Q: The target is a DUF2511 domain-containing protein from Pseudomonas sp. 57B-090624, possibly just one domain of it: MCSGGEEGSTPQGQAVSQSEYGEKWPFTVAQGSVRCEGASWVVFEADGVAYAVNGSARTVAKTYGWAEIDPIWRDDPAAQGTGTTWKVSVSPIIERGLKLCVQ

The starting binder is a nanobody: QVQLVESGGGVVQTGDSLMLSCTVSGHTALADAVGWFRQTPRKQREFVAAINLYGPSTIYGNSVKGRFTVSRDNAKNMVYLRMNSLKPEDTAVYFCAVLSYWTGNVPPPERYAYWGQGTQVTVSS

Structure prediction before any mutation:
Amino acid sequence: MCSGGEEGSTPQGQAVSQSEYGEKWPFTVAQGSVRCEGASWVVFEADGVAYAVNGSARTVAKTYGWAEIDPIWRDDPAAQGTGTTWKVSVSPIIERGLKLCVQ
Amino acid sequence: QVQLVESGGGVVQTGDSLMLSCTVSGHTALADAVGWFRQTPRKQREFVAAINLYGPSTIYGNSVKGRFTVSRDNAKNMVYLRMNSLKPEDTAVYFCAVLSYWTGNVPPPERYAYWGQGTQVTVSS
């Protein structure tokens, strides 16, 4: 029962990997776990580092010691040659994490 | 899954003002920013405005800067587009769209995760 202000998140998270997501995998690391903290804070953890993934998690990242995803956020190959750099969408990981907020 | 519903469209006269609303529902914490686009039958979707939901930044397309204002009410899961000094050229279907990670740039429409169905704005001369 994940709801605002309650102990609703799954602290251990759920394993996710590049092999599962294929080209939609947004990170440069091959695997990790995704979890929901609080009502809506999506966190990805890999190699002992926890990352704030969605906007609400980023607002509290300093409090909980969560890193920004930038160092592990994969460049989108489709953006090559366009004069800009876009990253692979994190939407699939956020959607996965938000489902875990309901305890 | 996020659902977006635009409202507030209609027929107005040149020089009038109109406010569009975008209601975001479902997994609203997926949304990091909301963008407004508009579409006429003969053109690609044109960027209108975008707002960061977790910070102060906004971006406006050149054709609307100074006339349109985007704003938000996170408690209601609403984003607004106030359109002032409307011109016949503003006639279009207006769409709101969700971006799951705001980088401070306006990405192409393909990068927006979810879109509304649109609301028609018609400006008579």

Where do they meet?

A: The site spans the target's Asn54 to Thr59 stretch, loops bearing Trp73, Asp76 and Trp86, and a helical surface from Val90 to Leu98. The binder's CDR1 lies against that surface and target Asn54, its CDR2 sets Tyr54 against target Gly55, Ser56 and Thr59, and its CDR3 reaches both tryptophans. Numbering is sequential along each chain, with no antibody scheme. Every verdict on binding comes from a prediction, and the structures too are computed rather than measured.

Q: The first trial is Tyr101Gly, in CDR3. What does the tyrosine touch, and what happens?

A: It rests against target Arg58, Ile69, Trp73 and Val90. The replacement is favored by the calculation and enters the running best. Glycine only grazes target Trp73 and Val90. Binder Asp32 trades its salt bridge to target Arg58 for contact with Asn54 and a hydrogen bond to the Gly55 backbone, while binder Ser100 loses its hydrogen bond to target Ser91 and meets Val90. Removing the ring may let the loops settle better.

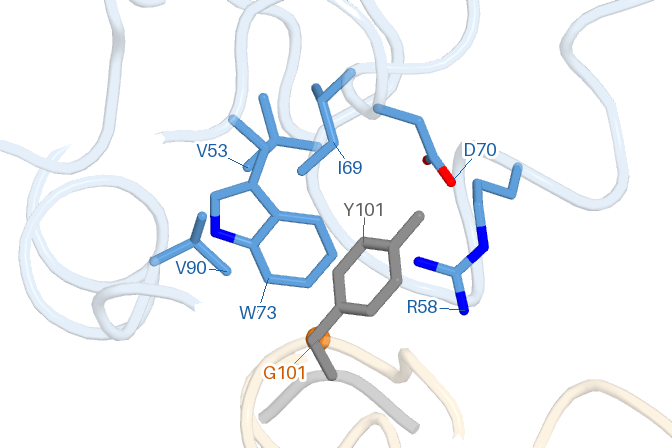
Tyr101Gly is shown with the old side chain gray, the new residue orange and target residues, including Arg58, Ile69, Trp73 and Val90, blue. Dashes in these pictures mark polar contacts in a single prediction; the text goes by what most predictions agree on, which may be fewer bonds.

Q: What about Pro107Tyr, further along CDR3?

A: The proline lies against target Trp86. Tyrosine is predicted to weaken binding greatly, so proline stays. No reliable pose emerges, but proline's compact, rigid ring probably both shapes the loop and fits the flat indole.

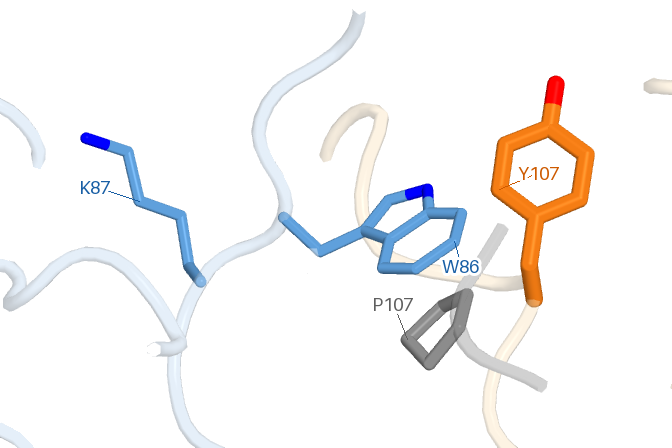
Pro107Tyr is shown with target Trp86 and Lys87.

Q: How does Leu30Trp fare in CDR1?

A: Leucine sits on the target helix at Ser91, Ile94 and Glu95. The predicted effect is strongly negative, and leucine is kept. The variant cannot be placed with confidence; tryptophan may be too bulky to lie along this helix.

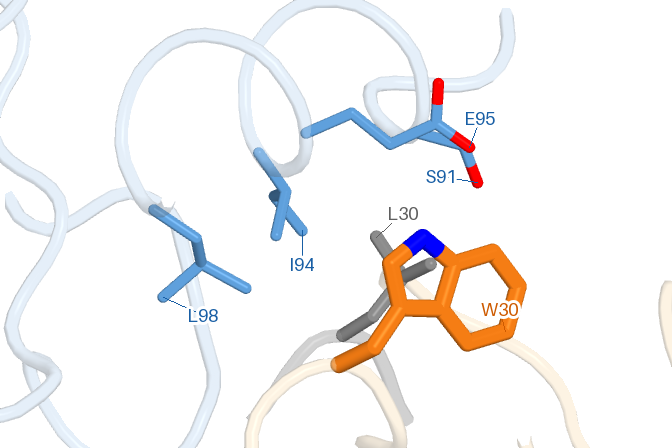
Leu30Trp appears beside target Ser91, Ile94, Glu95 and Leu98.

Q: And Ser100Arg, in CDR3?

A: Serine touches target Val90 and Ser91. Arginine is heavily disfavored and is dropped. There is no dependable structure to inspect, though a long, charged side chain plausibly lacks room so close to the helix.

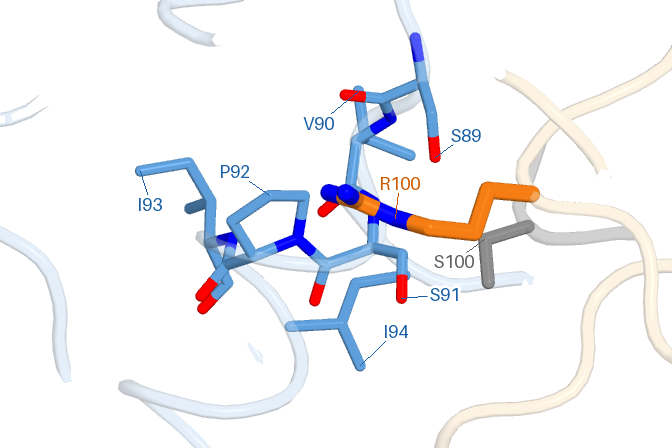
Ser100Arg is laid onto the earlier design's pose, near target Ser89, Val90, Ser91 and Ile94.

Q: What does Gly101Leu do?

A: Glycine makes only glancing contact with target Trp73 and Val90. Leucine is predicted to weaken binding sharply, so glycine remains. The pose is uncertain, but the result suggests that this position needs either minimal bulk or glycine's backbone freedom.

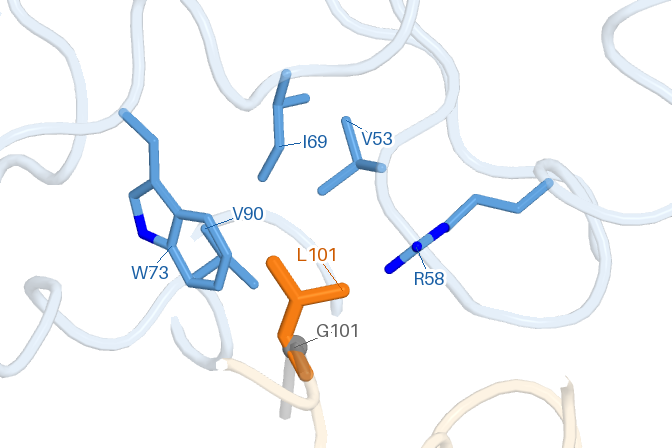
Gly101Leu is drawn among target Arg58, Ile69, Trp73 and Val90.

Q: Back in CDR1, what comes of Ala29Ile?

A: Alanine touches target Leu98, and its backbone hydrogen-bonds to target Asn54. The calculation strongly disfavors isoleucine, which is not kept. No trustworthy pose results. A branched side chain could crowd the spot where the backbone approaches the target.

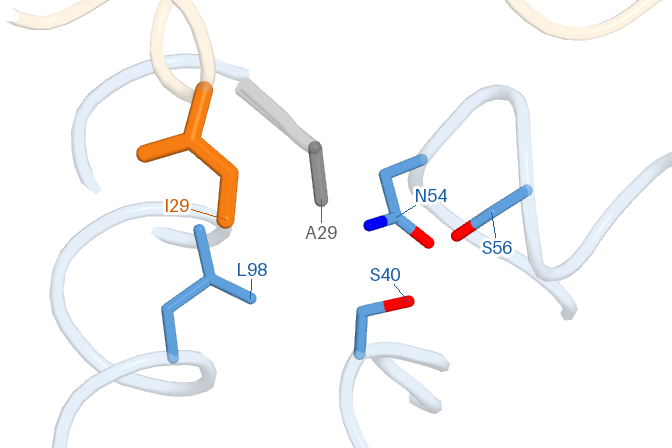
Ala29Ile is shown with target Ser40, Asn54, Ser56 and Leu98.

Q: And Ala29Pro?

A: Starting from the same alanine contacts, the predicted effect is strongly negative, and alanine stays. The binding geometry is unresolved. Proline restricts the backbone and has no amide hydrogen, either of which might upset the bond to target Asn54.

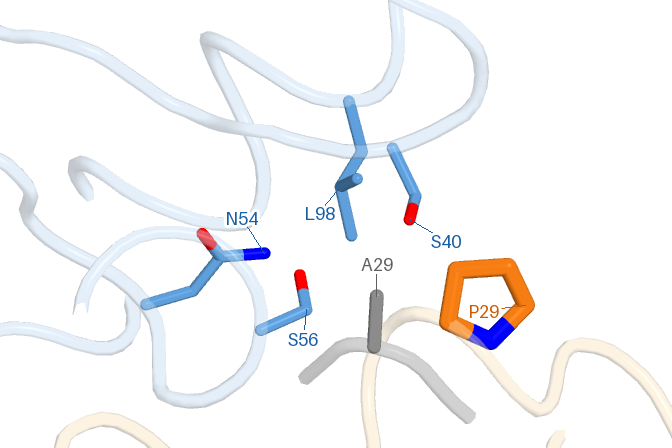
Ala29Pro appears with target Ser40, Asn54, Ser56 and Leu98.

Q: What about Ala29Gln?

A: Again the alanine's contacts are target Asn54 and Leu98. Glutamine is heavily disfavored and is set aside. It reaches target Ser40 and still touches Leu98, but the backbone bond to Asn54 disappears. Among other shifts, binder Leu30 exchanges target Ser91 for Leu98. Taken together, these trials suggest that alanine's small size permits a close backbone approach.

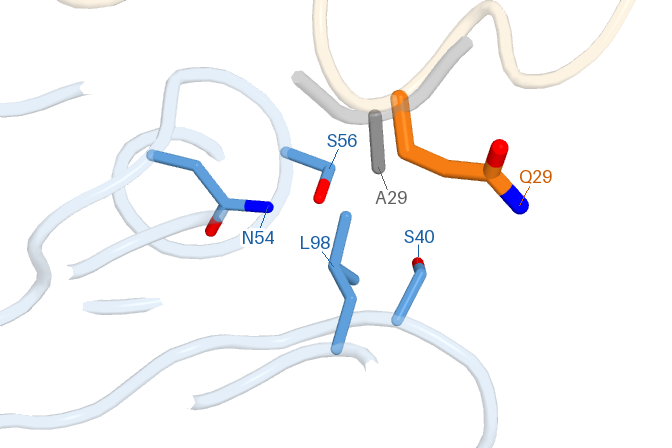
Ala29Gln is drawn beside target Ser40, Asn54, Ser56 and Leu98.

Q: How does Thr103Glu turn out in CDR3?

A: Threonine leans on target Trp73. Glutamate is predicted to weaken binding greatly, leaving the running best unchanged. It touches target Trp73, Trp86 and Lys87, while binder Arg111 loses its salt bridge to target Asp76 and instead meets Ser89 and the Lys87 backbone. The added reach may not repay that disturbance.

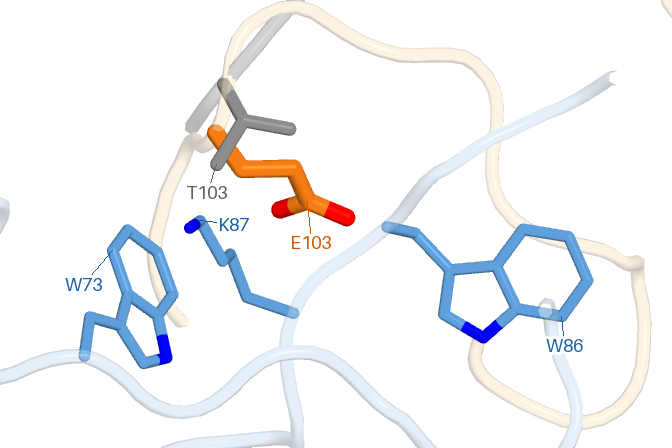
Thr103Glu is shown with target Trp73, Trp86 and Lys87.

Q: What follows from Asp32Pro, in CDR1?

A: Aspartate contacts target Asn54 and hydrogen-bonds to the Gly55 backbone. Proline is strongly disfavored, so aspartate is retained. The complex cannot be modelled reliably, but proline's side chain cannot make that bond and may also distort the loop.

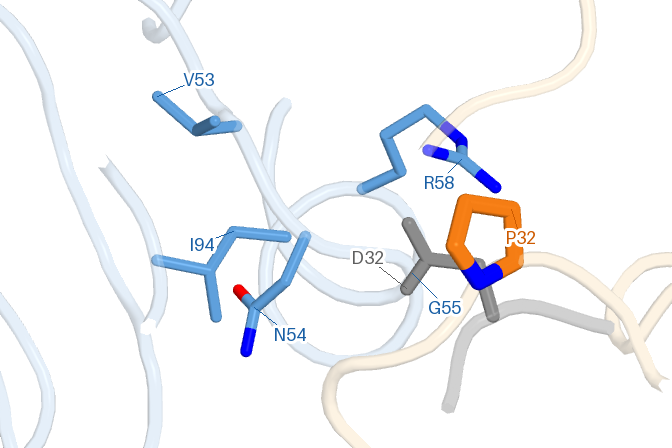
Asp32Pro is laid onto the earlier design's pose, near target Asn54, Gly55 and Arg58.

Q: And Pro108Ser, in CDR3?

A: Like its neighbor, this proline rests on target Trp86. The predicted effect is very negative, and proline stays. No convincing pose is found. Serine presumably gives up both nonpolar contact and loop stiffness.

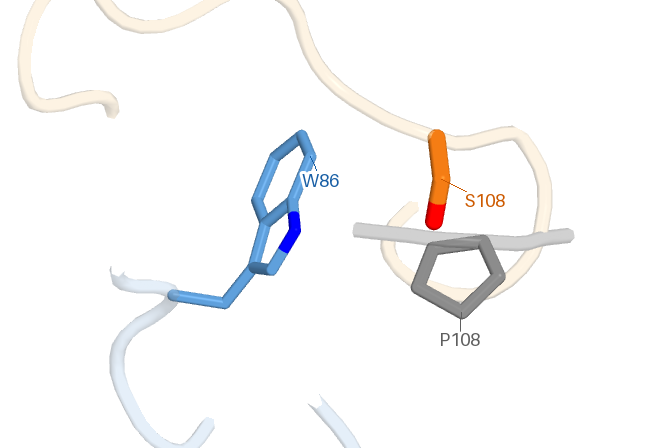
Pro108Ser appears beside target Trp86.

Q: What does Thr103Ile bring?

A: Threonine's partner is still target Trp73. Isoleucine is disfavored, though less severely than glutamate, and is not adopted. It holds no steady contact with the target, while binder Ser100 regains its hydrogen bond to target Ser91 and leaves Val90. A larger branched group may fit poorly beside the tryptophan.

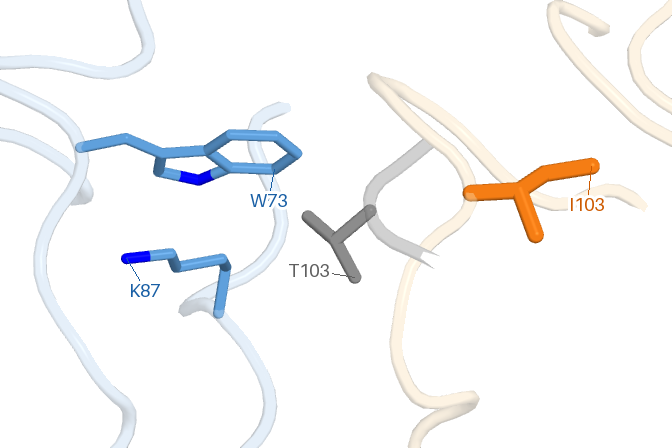
Thr103Ile is drawn with target Trp73 and Lys87.

Q: And Thr103Ser?

A: This replaces the same threonine against target Trp73. Serine is predicted to strengthen binding and joins Gly101 in the running best. It keeps that contact, and binder Leu30 loses touch with target Ser91. The contacts do not explain the gain, though shedding a methyl group might ease crowding.

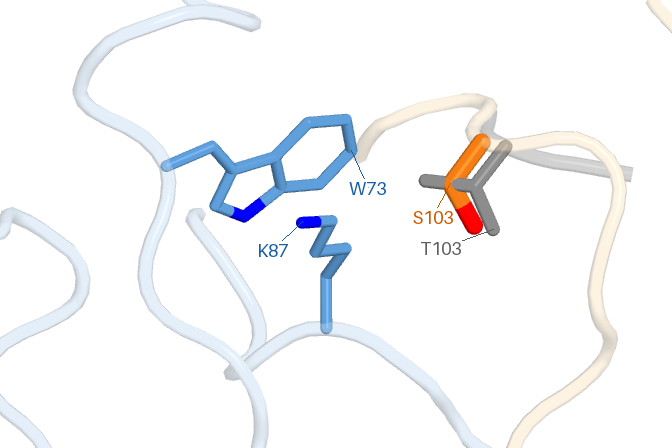
Thr103Ser is drawn with target Trp73 and Lys87.

Q: How does Pro108Met compare with that running best?

A: The proline sits against target Trp86. The calculation heavily disfavors methionine, so it is discarded. With no reliable pose, the reason is a guess: a flexible nonpolar chain may be no substitute for a ring that constrains the backbone.

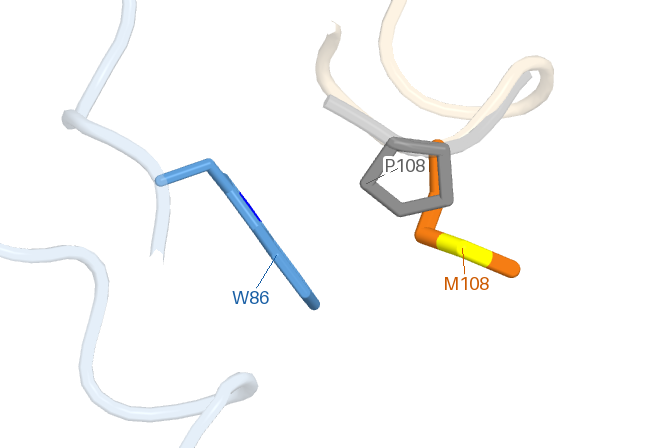
Pro108Met is laid onto the earlier design's pose, beside target Trp86.

Q: What happens with Gly101Tyr, which restores the starting residue?

A: Glycine just brushes target Trp73 and Val90. The predicted effect is strongly negative, and glycine is kept. With Ser103 present, the tyrosine variant has no dependable pose. The direction agrees with the first trial and again suggests that bulk here is costly.

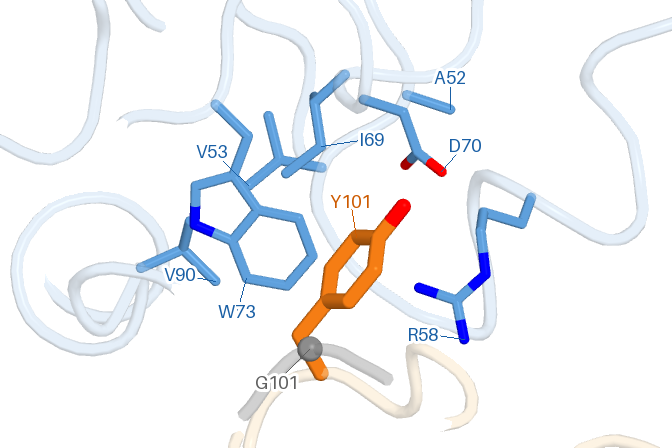
Gly101Tyr is shown among target Arg58, Ile69, Trp73 and Val90.

Q: What about Ser103Met?

A: Serine touches target Trp73. Methionine is predicted to weaken binding, so serine remains. The longer chain reaches target Trp86 and Lys87 as well as Trp73, so lost contact is not the explanation. Small size seems to matter most among the residues tried here.

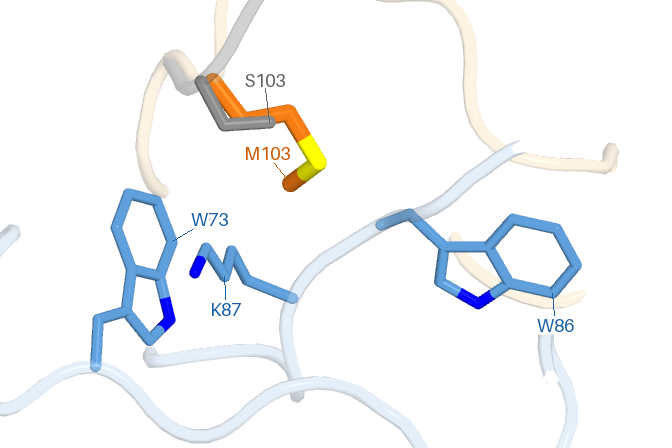
Ser103Met appears with target Trp73, Trp86 and Lys87.

Q: And Gly101Trp?

A: Glycine, as before, skims target Trp73 and Val90. Tryptophan is strongly disfavored and is not carried forward. It lies against target Arg58 and Trp73, and binder Ser103 and Asn105 pick up target Lys87 and Thr84, respectively. However, binder Ala29 loses its backbone bond to target Asn54, and binder Ser100 leaves target Ser91. The large ring probably pushes other parts of the interface out of place.

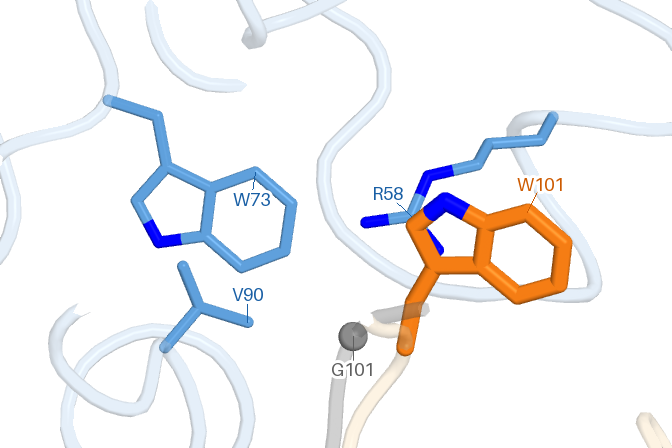
Gly101Trp is drawn with target Arg58, Trp73 and Val90.

Q: What does Pro108Asp do?

A: It replaces the proline resting on target Trp86. Aspartate is predicted to weaken binding greatly, and the running best stands. Its placement is uncertain. A charge suits an indole face poorly, but given the serine and methionine results, losing the proline ring is the likelier common cause.

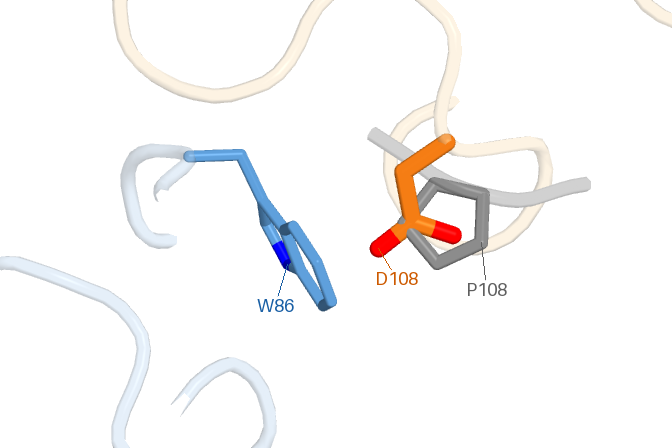
Pro108Asp is laid onto the earlier design's pose, beside target Trp86.

Q: Which design is best overall?

A: The one carrying Tyr101Gly and Thr103Ser. It is strongly favored over the start by the calculation, and its interface is predicted with confidence. Its sequence is: QVQLVESGGGVVQTGDSLMLSCTVSGHTALADAVGWFRQTPRKQREFVAAINLYGPSTIYGNSVKGRFTVSRDNAKNMVYLRMNSLKPEDTAVYFCAVLSGWSGNVPPPERYAYWGQGTQVTVSS

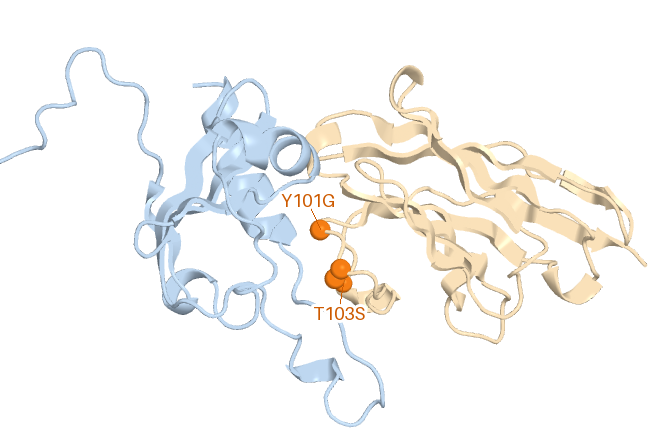
The whole final complex is shown with the target pale blue, the binder pale orange and the Tyr101Gly and Thr103Ser positions as orange spheres.

Q: What does this target want from a binder?

A: The predictions favor a close fit made with compact residues. In CDR1, that means alanine at 29 with its backbone bonded to target Asn54, leucine at 30 against target Ile94, Glu95 and Leu98, and aspartate at 32 bonded to the target's Gly55 backbone. In CDR3, they favor serine at 100 beside target Ser91, glycine at 101, serine at 103 on target Trp73, and prolines at 107 and 108 on target Trp86.

Binder Tyr54 against target Gly55, Ser56 and Thr59, the salt bridge from binder Arg111 to target Asp76, and the hydrogen bond from binder Tyr114 to target Glu95 also belong to the modelled interface, though no trial replaces those residues.

The predictions argue against bulk at binder positions 29, 30, 100, 101 and 103, against proline at 29 or 32, and against giving up either proline at 107 and 108. A side chain that touches more of this target can still weaken predicted binding, so each replacement is best judged by what happens across the whole interface.